# Fitting a minibinder to a DUF1330 domain-containing protein

A lysine stood in the middle of the site's helical stretch, with glutamates to one side and a proline and an arginine to the other. Neighbouring strands completed this surface of the target, a DUF1330 domain-containing protein from a Gammaproteobacteria bacterium.

Target sequence: MSILLVAIMQVKDGEKLAEYRKVVGPMVRARGGELVVKAKKQEDLKGISDDGDLLIFRFADEATFRSWWDSPEYAELIPLRDAGSSGVFTLYTE

Starting minibinder, 87 residues: SEELRRKLQEELEEAERLLEEYNKKVGGNYAAVFDAAEDLKFEIQRKHPPRSEEERRIKDEAYEEYPRIVDRLLKEIKEERRRREAQ

Here is the predicted structure of the unmutated complex.
Amino acid sequence: MSILLVAIMQVKDGEKLAEYRKVVGPMVRARGGELVVKAKKQEDLKGISDDGDLLIFRFADEATFRSWWDSPEYAELIPLRDAGSSGVFTLYTE
Amino acid sequence: SEELRRKLQEELEEAERLLEEYNKKVGGNYAAVFDAAEDLKFEIQRKHPPRSEEERRIKDEAYEEYPRIVDRLLKEIKEERRRREAQ
Repeated sequence: MSILLVAIMQVKDGEKLAEYRKVVGPMVRARGGELVVKAKKQEDLKGISDDGDLLIFRFADEATFRSWWDSPEYAELIPLRDAGSSGVFTLYTE
Repeated sequence: SEELRRKLQEELEEAERLLEEYNKKVGGNYAAVFDAAEDLKFEIQRKHPPRSEEERRIKDEAYEEYPRIVDRLLKEIKEERRRREAQ
């Protein structure tokens, strides 16, 4: 079962967020993850959603996702992520 | 195959030119240039969905070259910042 990581992120410090994404992109790709959507919110058609950039990553399965998400290498980047951005990360099963 | 490789090469060269022009426009703004580079990468990827394993490999090779182009530009932005601070 494929796993989708859905992120809605607001920028707090653009350069720090860019530095974070620059390191995380290759890290995710090395584990077989793929960025499949990068988008900006246009408008709410029904209901209210958070503003921010939408990113969706796909992983082959949860074990693959967890090999990255729970890694000590990724944990070291969390302070940079949180200094550069706020938002929510949500996991979905396809 | 060779046609796809040539098209991707042309798109990478054009992307580099566009990012260099944008860098001048935004005055060496690291975050803005990186975000624009990521948007452009995604656009290139969507233009050429692979129709075969050969095409997938060709696209994967281009994916490796693009980050090197972007890294070079971002490094130049930081170097120019250091030069201005040293004046």

That lysine, target Lys22, initially met Phe34 from the binder's second helix and Asp71 from its third. The second helix also reached the target's strands, from Leu35 to Lys38. All structures were computed, so every effect on binding is a prediction rather than a measurement. A script chose the changes and applied them to the best binder so far, called the template.

## 1. Lys78→Asn

Bearing the Lys78→Asn substitution, the binder was predicted to bind less strongly than the starting design. On the third helix, Lys78 had formed salt bridges with target Glu15 and Glu19. The variant could not be placed reliably, but a short, neutral amide was probably a poor replacement for a long cation facing this acidic patch. The template kept lysine.

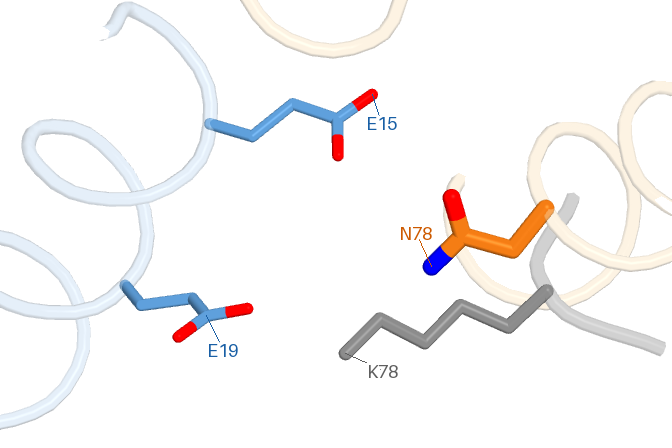
Lys78→Asn near target Glu15 and Glu19, with the old side chain gray, the new one orange and target residues blue. Here and below, any dashes link polar atoms that lie close in one sampled model; a bond that most other predictions lack is treated as absent in the text.

## 2. Asp39→Glu/Arg81→Lys

We looked at Asp39→Glu/Arg81→Lys, and the predicted call was reduced binding. Binder Asp39 had paired with target Lys38, and binder Arg81 with target Glu15. Both changes preserved charge, suggesting that reach or geometry mattered. With no dependable model of the complex and no separate test of either change, the cause stayed open, and neither was kept.

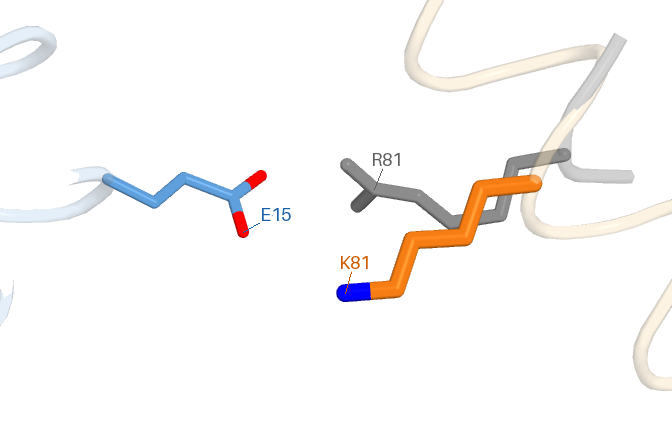
Arg81→Lys beside target Glu15.

## 3. Phe42→Val

The call for Phe42→Val was that predicted binding went up. On the second helix, Phe42 had lain across target Leu35, Val36 and Val37, whereas valine touched only Leu35. Nearby, binder Gln45 gained packing and a hydrogen bond with target Glu34, plus a hydrogen bond to the target's Leu35 backbone. The smaller side chain may have let the helix settle against the strand. This design became the template.

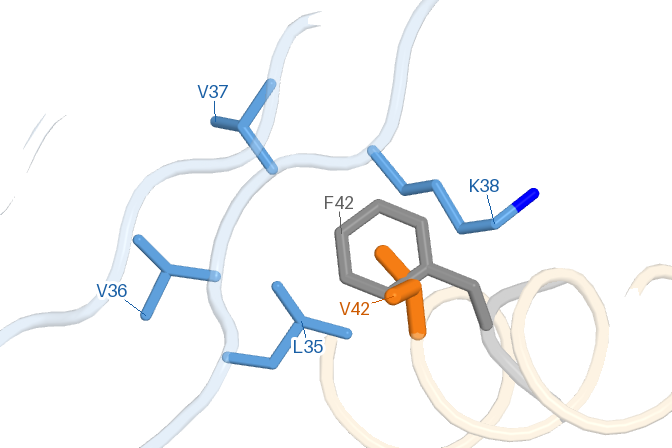
Phe42→Val with target Leu35, Val36, Val37 and Lys38.

## 4. Tyr30→Asn

For the Tyr30→Asn variant, binding was expected to be far weaker than the template's. Tyr30, on the second helix, had rested against target Glu15, Ala18 and Glu19. No trustworthy bound arrangement emerged for the variant; asparagine presumably could not cover the helical surface that the broad ring had. Tyrosine stayed.

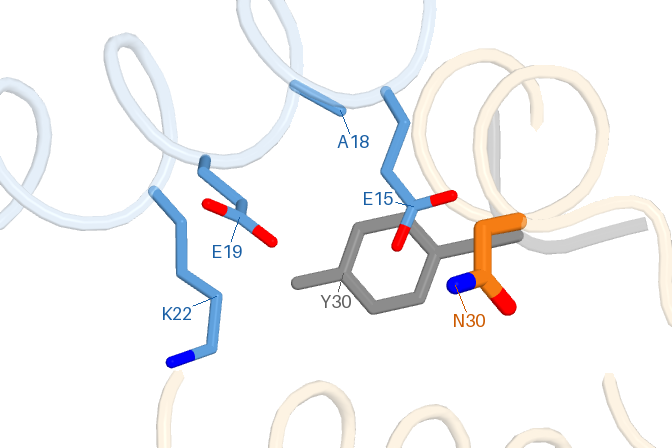
Tyr30→Asn, laid onto the earlier design's pose, with target Glu15, Ala18, Glu19 and Lys22.

## 5. Lys41→Trp

Bearing Lys41→Trp, the binder was predicted to bind far more strongly. This second-helix lysine had sat near the like-charged target Arg29 at the start, though it had no stable partner in the template. Tryptophan only grazed that arginine. Elsewhere, binder Glu38 gained packing on target Leu35 and a salt bridge with target Lys38, and binder Asp35 was no longer close to the like-charged target Asp53. Binder Gln45 lost its hydrogen bond to target Glu34.

The ring's own contact hardly explained so large a gain, which may have come from a shift in how the helix sat. Trp41 was carried forward.

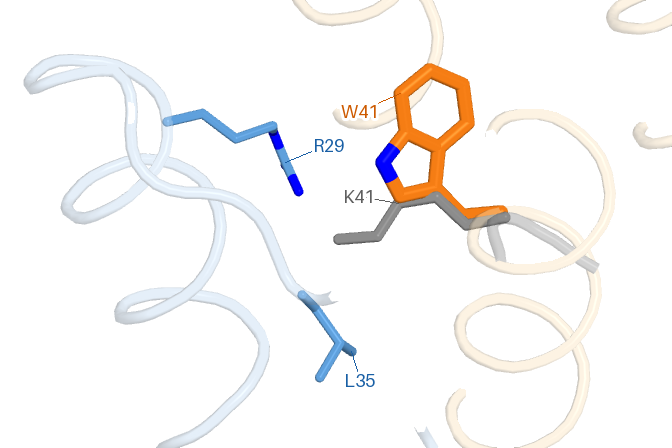
Lys41→Trp with target Arg29 and Leu35.

## 6. Phe34→Tyr

We looked at Phe34→Tyr, and the prediction was reduced binding. Either ring lay against target Ala18, Arg21 and Lys22, and tyrosine added a hydrogen bond to the backbone of that arginine. The contacts did not explain the loss, although taking a hydroxyl out of water can cost more than its new bond repays. Phe34 remained.

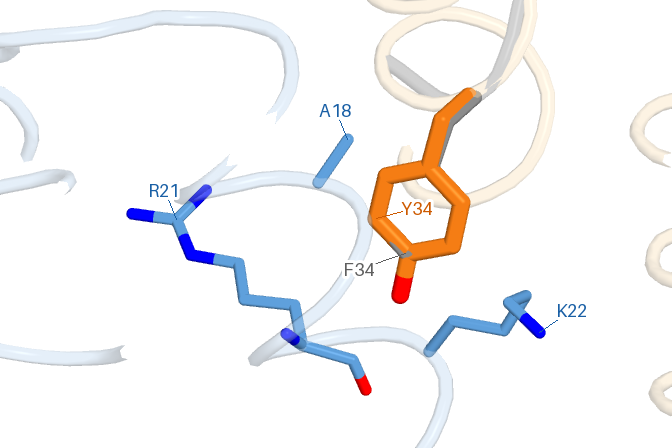
Phe34→Tyr among target Ala18, Arg21 and Lys22.

## 7. Ala31→Thr

The computed call for Ala31→Thr was that binding went down. Threonine kept alanine's contact with target Gly14 and added a hydrogen bond to the backbone of target Glu15. These contacts gave no reason for the drop, though a β-branched residue may have suited the binder's second helix less well. The change was dropped.

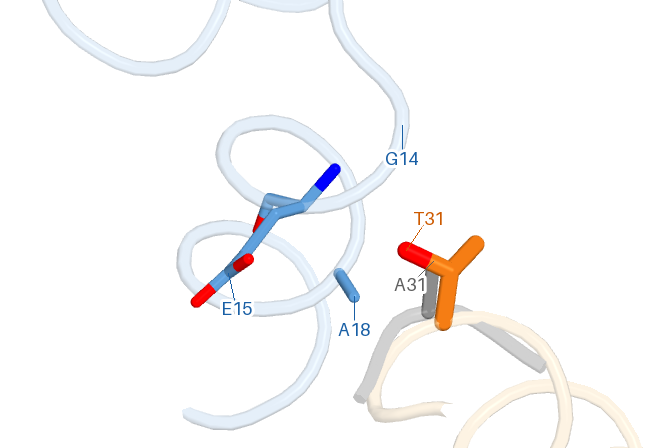
Ala31→Thr with target Gly14, Glu15 and Ala18.

## 8. Pro67→Asp

For the Pro67→Asp variant, expected binding was far stronger than the template's. Pro67, in the third helix, had leaned on target Pro26; aspartate instead formed a salt bridge with target Lys22. Binder Tyr63 now met target Pro26, while target Arg29 gained a hydrogen bond with binder Gln45 and a salt bridge with binder Asp60.

The change supplied a complementary charge and removed a residue that distorts helices, and both may have helped. This design became the template.

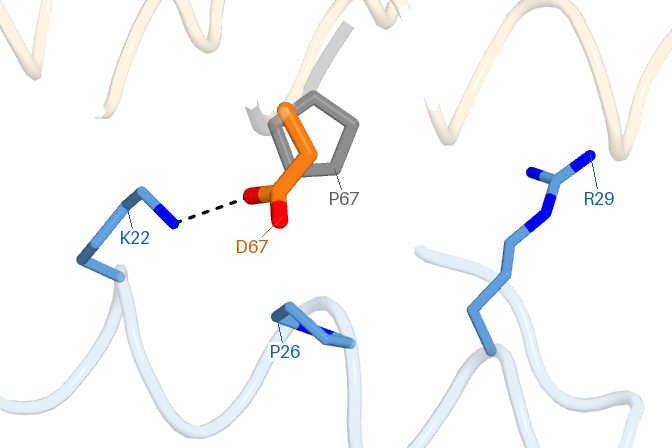
Pro67→Asp with target Lys22, Pro26 and Arg29.

## 9. Ala31→Glu

Bearing Ala31→Glu, the binder was predicted to bind with about the same strength. Glutamate touched target Gly14, as alanine had, and found no new partner. The position apparently had room for a longer, helix-friendly side chain but gained nothing from it. The template kept alanine.

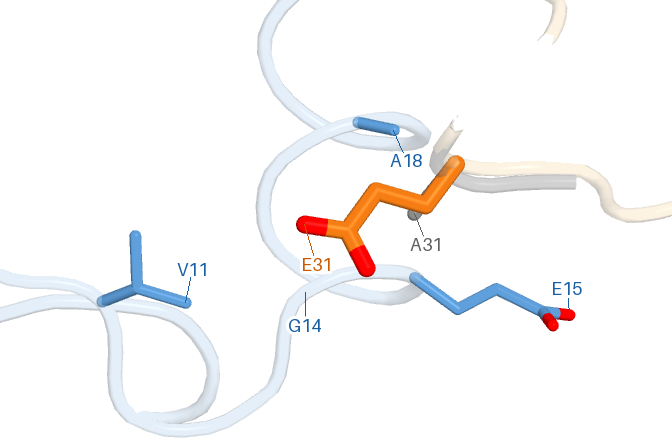
Ala31→Glu with target Val11, Gly14, Glu15 and Ala18.

## 10. Ala31→Asn

We looked at Ala31→Asn, and the predicted call was sharply reduced binding. Contact with target Gly14 persisted, but binder Lys78 lost its salt bridge with target Glu15. Size alone was an unlikely cause, since glutamate had been tolerated. Asparagine, like threonine, favors helices less than alanine or glutamate does, and may have unsettled this end of the interface. It was not kept.

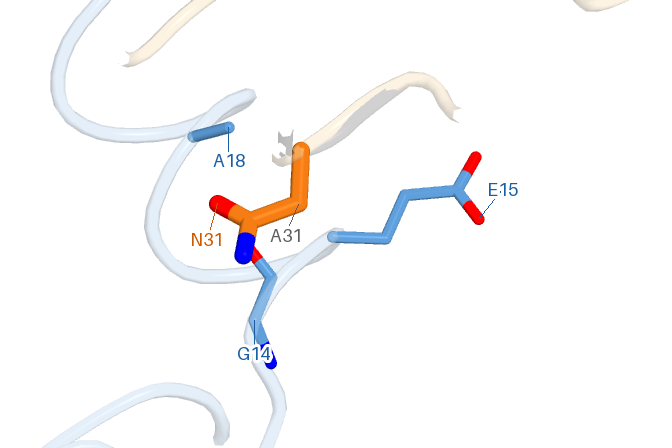
Ala31→Asn with target Gly14, Glu15 and Ala18.

## 11. Tyr63→Phe

The call for Tyr63→Phe was that predicted binding stayed roughly flat. From the third helix, tyrosine had covered target Pro26 and Arg29; phenylalanine did the same and also reached target Gly25. The hydroxyl therefore seemed to contribute little. Tyr63 stayed in the template.

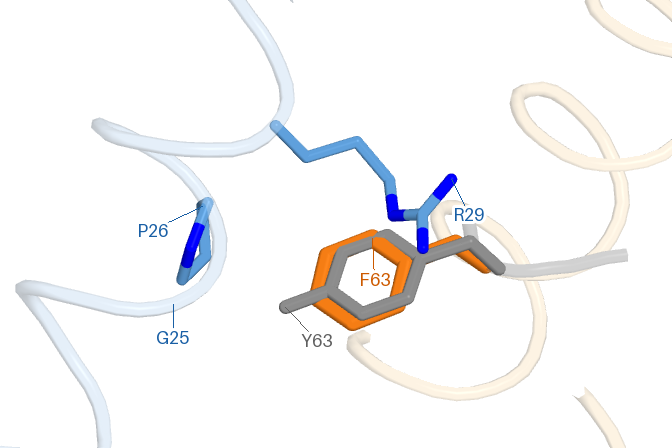
Tyr63→Phe against target Gly25, Pro26 and Arg29.

## 12. Lys59→Met/Asp71→Ser

For the Lys59→Met/Asp71→Ser variant, binding was expected to be stronger than the template's. Both changes lay on the third helix. Methionine, like the lysine before it, only brushed target Arg29. Ser71 made a hydrogen bond to target Lys22 in place of aspartate's packing and salt bridge, and binder Tyr63 gained contact with target Gly25.

Removing a positive charge near the arginine may have helped, and binder Asp67 may have made another acid at target Lys22 dispensable. Neither change could be credited alone, and both were carried forward.

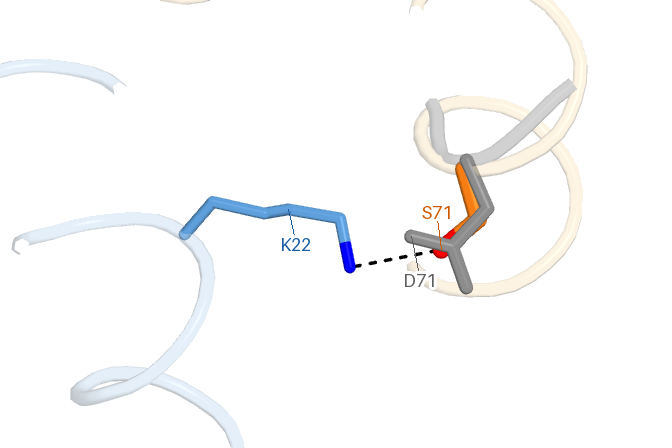
Asp71→Ser beside target Lys22.

## 13. Asp67→Pro

Bearing Asp67→Pro, the binder was predicted to bind far less strongly. Proline returned to target Pro26, and the salt bridge with target Lys22 disappeared. That lysine also lost its packing with binder Val70 and its hydrogen bond with binder Ser71, suggesting that aspartate had helped hold this whole stretch of helix against it. Asp67 was retained.

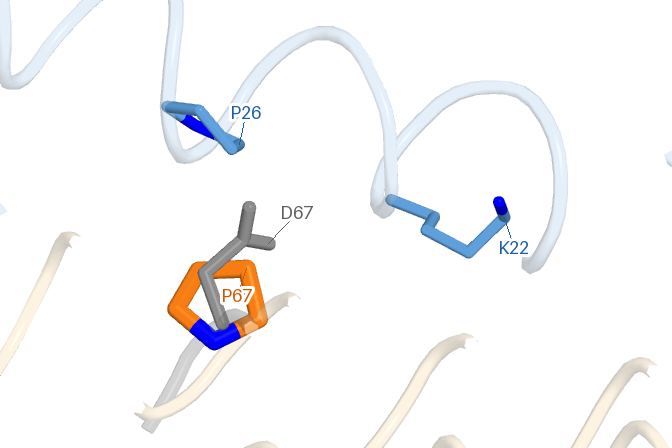
Asp67→Pro with target Lys22 and Pro26.

## 14. Ala31→Lys/Gln45→Lys

We looked at Ala31→Lys/Gln45→Lys, and the computed call was reduced binding. Lys31 still touched target Gly14. Lys45 kept the hydrogen bond to the target's Leu35 backbone, but lost the packing on target Glu34 and put a positive charge beside target Arg29, where glutamine had hydrogen-bonded. Target Lys38 lost its salt bridge with binder Asp35 and its packing with binder Asp39, and binder Val42 came off target Leu35.

Repulsion at position 45 plausibly loosened the helix from the strand, although the changes were not separated. The template stood.

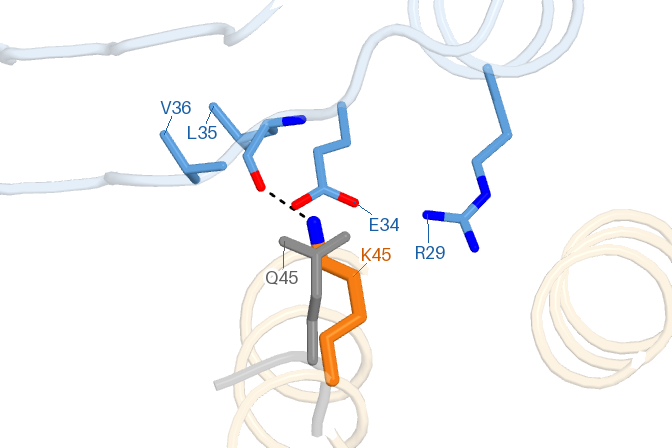
Gln45→Lys with target Arg29, Glu34, Leu35 and Val36.

## 15. Tyr30→Asp

The call for Tyr30→Asp was that predicted binding went far down. The variant had no reliable placement on the target. It lacked the ring that had covered target Glu15, Ala18 and Glu19, and its acid might have been repelled there. Since neutral asparagine had also fared badly, lost packing was the likelier common cause. Tyr30 was kept.

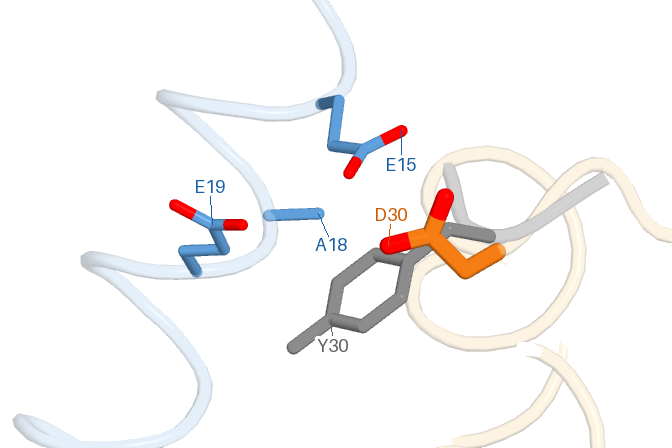
Tyr30→Asp, laid onto the earlier design's pose, with target Glu15, Ala18 and Glu19.

## 16. Phe34→Leu/Asp67→Trp

For the Phe34→Leu/Asp67→Trp variant, expected binding was far weaker than the template's. Leu34 still met target Ala18, Arg21 and Lys22. Trp67 traded the salt bridge with target Lys22 for a hydrogen bond to its backbone and packing on target Pro26. Binder Gln45 regained a hydrogen bond to target Glu34, but binder Glu38, Asp39 and Val70 lost their packing on target Leu35, Lys38 and Lys22, respectively.

The missing acid was a plausible cause, but leucine's share was unknown. Neither change was kept.

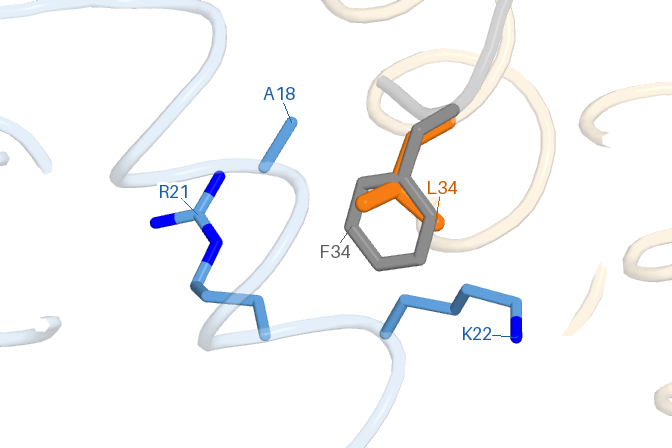
Phe34→Leu among target Ala18, Arg21 and Lys22.

## 17. Asp67→Lys

Bearing Asp67→Lys, the binder was predicted to bind much less strongly. The new lysine lay against target Pro26 and could not replace the salt bridge with target Lys22. Binder Tyr63 lost contact with target Gly25, and binder Val70 with target Lys22. Because lysine is comfortable in helices, the result suggested that aspartate's charge mattered, beyond simply replacing proline. The template was unchanged.

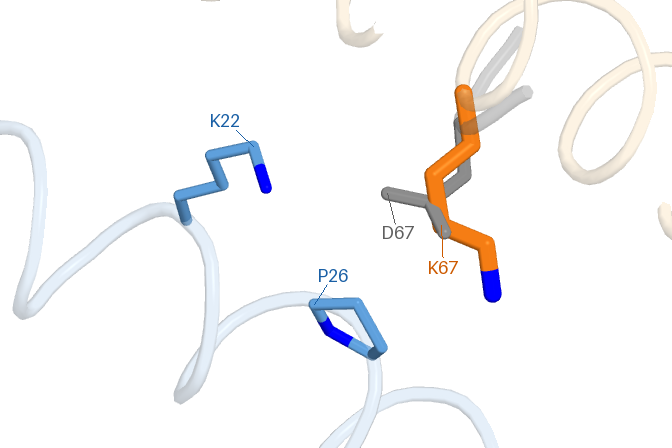
Asp67→Lys with target Lys22 and Pro26.

## 18. Tyr63→Lys

We looked at Tyr63→Lys, and the predicted call was greatly reduced binding. Lysine still touched target Arg29, but brought a like charge to it and left target Gly25 and Pro26 behind. Target Lys22 lost its salt bridge with binder Asp67 and its packing with binder Val70, while binder Gln45 gained a hydrogen bond to target Glu34. Repulsion and the missing ring probably disturbed the third helix together. Tyrosine stayed.

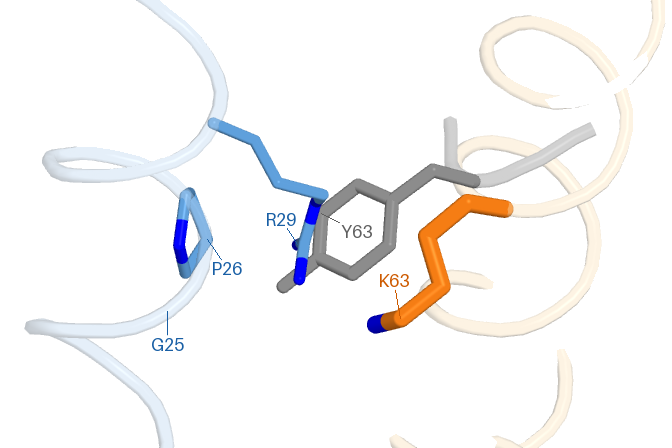
Tyr63→Lys with target Gly25, Pro26 and Arg29.

## The best design and what the target wanted

Design 12 was the best overall, carrying Lys41→Trp/Phe42→Val/Lys59→Met/Pro67→Asp/Asp71→Ser. It was predicted to bind far more strongly than the starting binder, and its interface was modelled with confidence.

Final sequence: SEELRRKLQEELEEAERLLEEYNKKVGGNYAAVFDAAEDLWVEIQRKHPPRSEEERRIMDEAYEEYDRIVSRLLKEIKEERRRREAQ

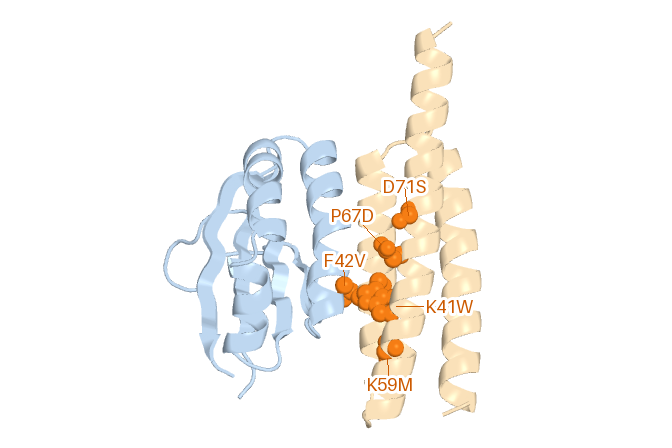
The whole final complex, with the target pale blue, the binder pale orange and the side chains that differ from the start as orange spheres.

Along the target's helical stretch, the predictions favored aromatic rings on the binder: Tyr30 over target Glu15, Ala18 and Glu19, Phe34 against target Ala18, Arg21 and Lys22, and tyrosine or phenylalanine at 63 over target Gly25, Pro26 and Arg29.

They also favored matched charges, most clearly binder Asp67 at target Lys22, with binder Val70, Ser71 and Leu74 gathered around it. Binder Lys78 and Arg81 paired with target Glu19 and Glu15, and binder Asp60 with target Arg29. Binder Asp35, Glu38 and Asp39 surrounded target Lys38, with Glu38 also reaching target Arg21, though these acids and Asp60 were never varied alone. Toward the strands, the preferred binder had a compact valine at 42, tryptophan at 41 and a neutral, hydrogen-bonding glutamine at 45.

On the binder, the predictions disfavored small polar residues at 30, threonine or asparagine at 31, a ring hydroxyl at 34, loss of the charge at 67 or 78, and probably any lysine facing target Arg29. An added hydrogen bond alone was no assurance of stronger predicted binding.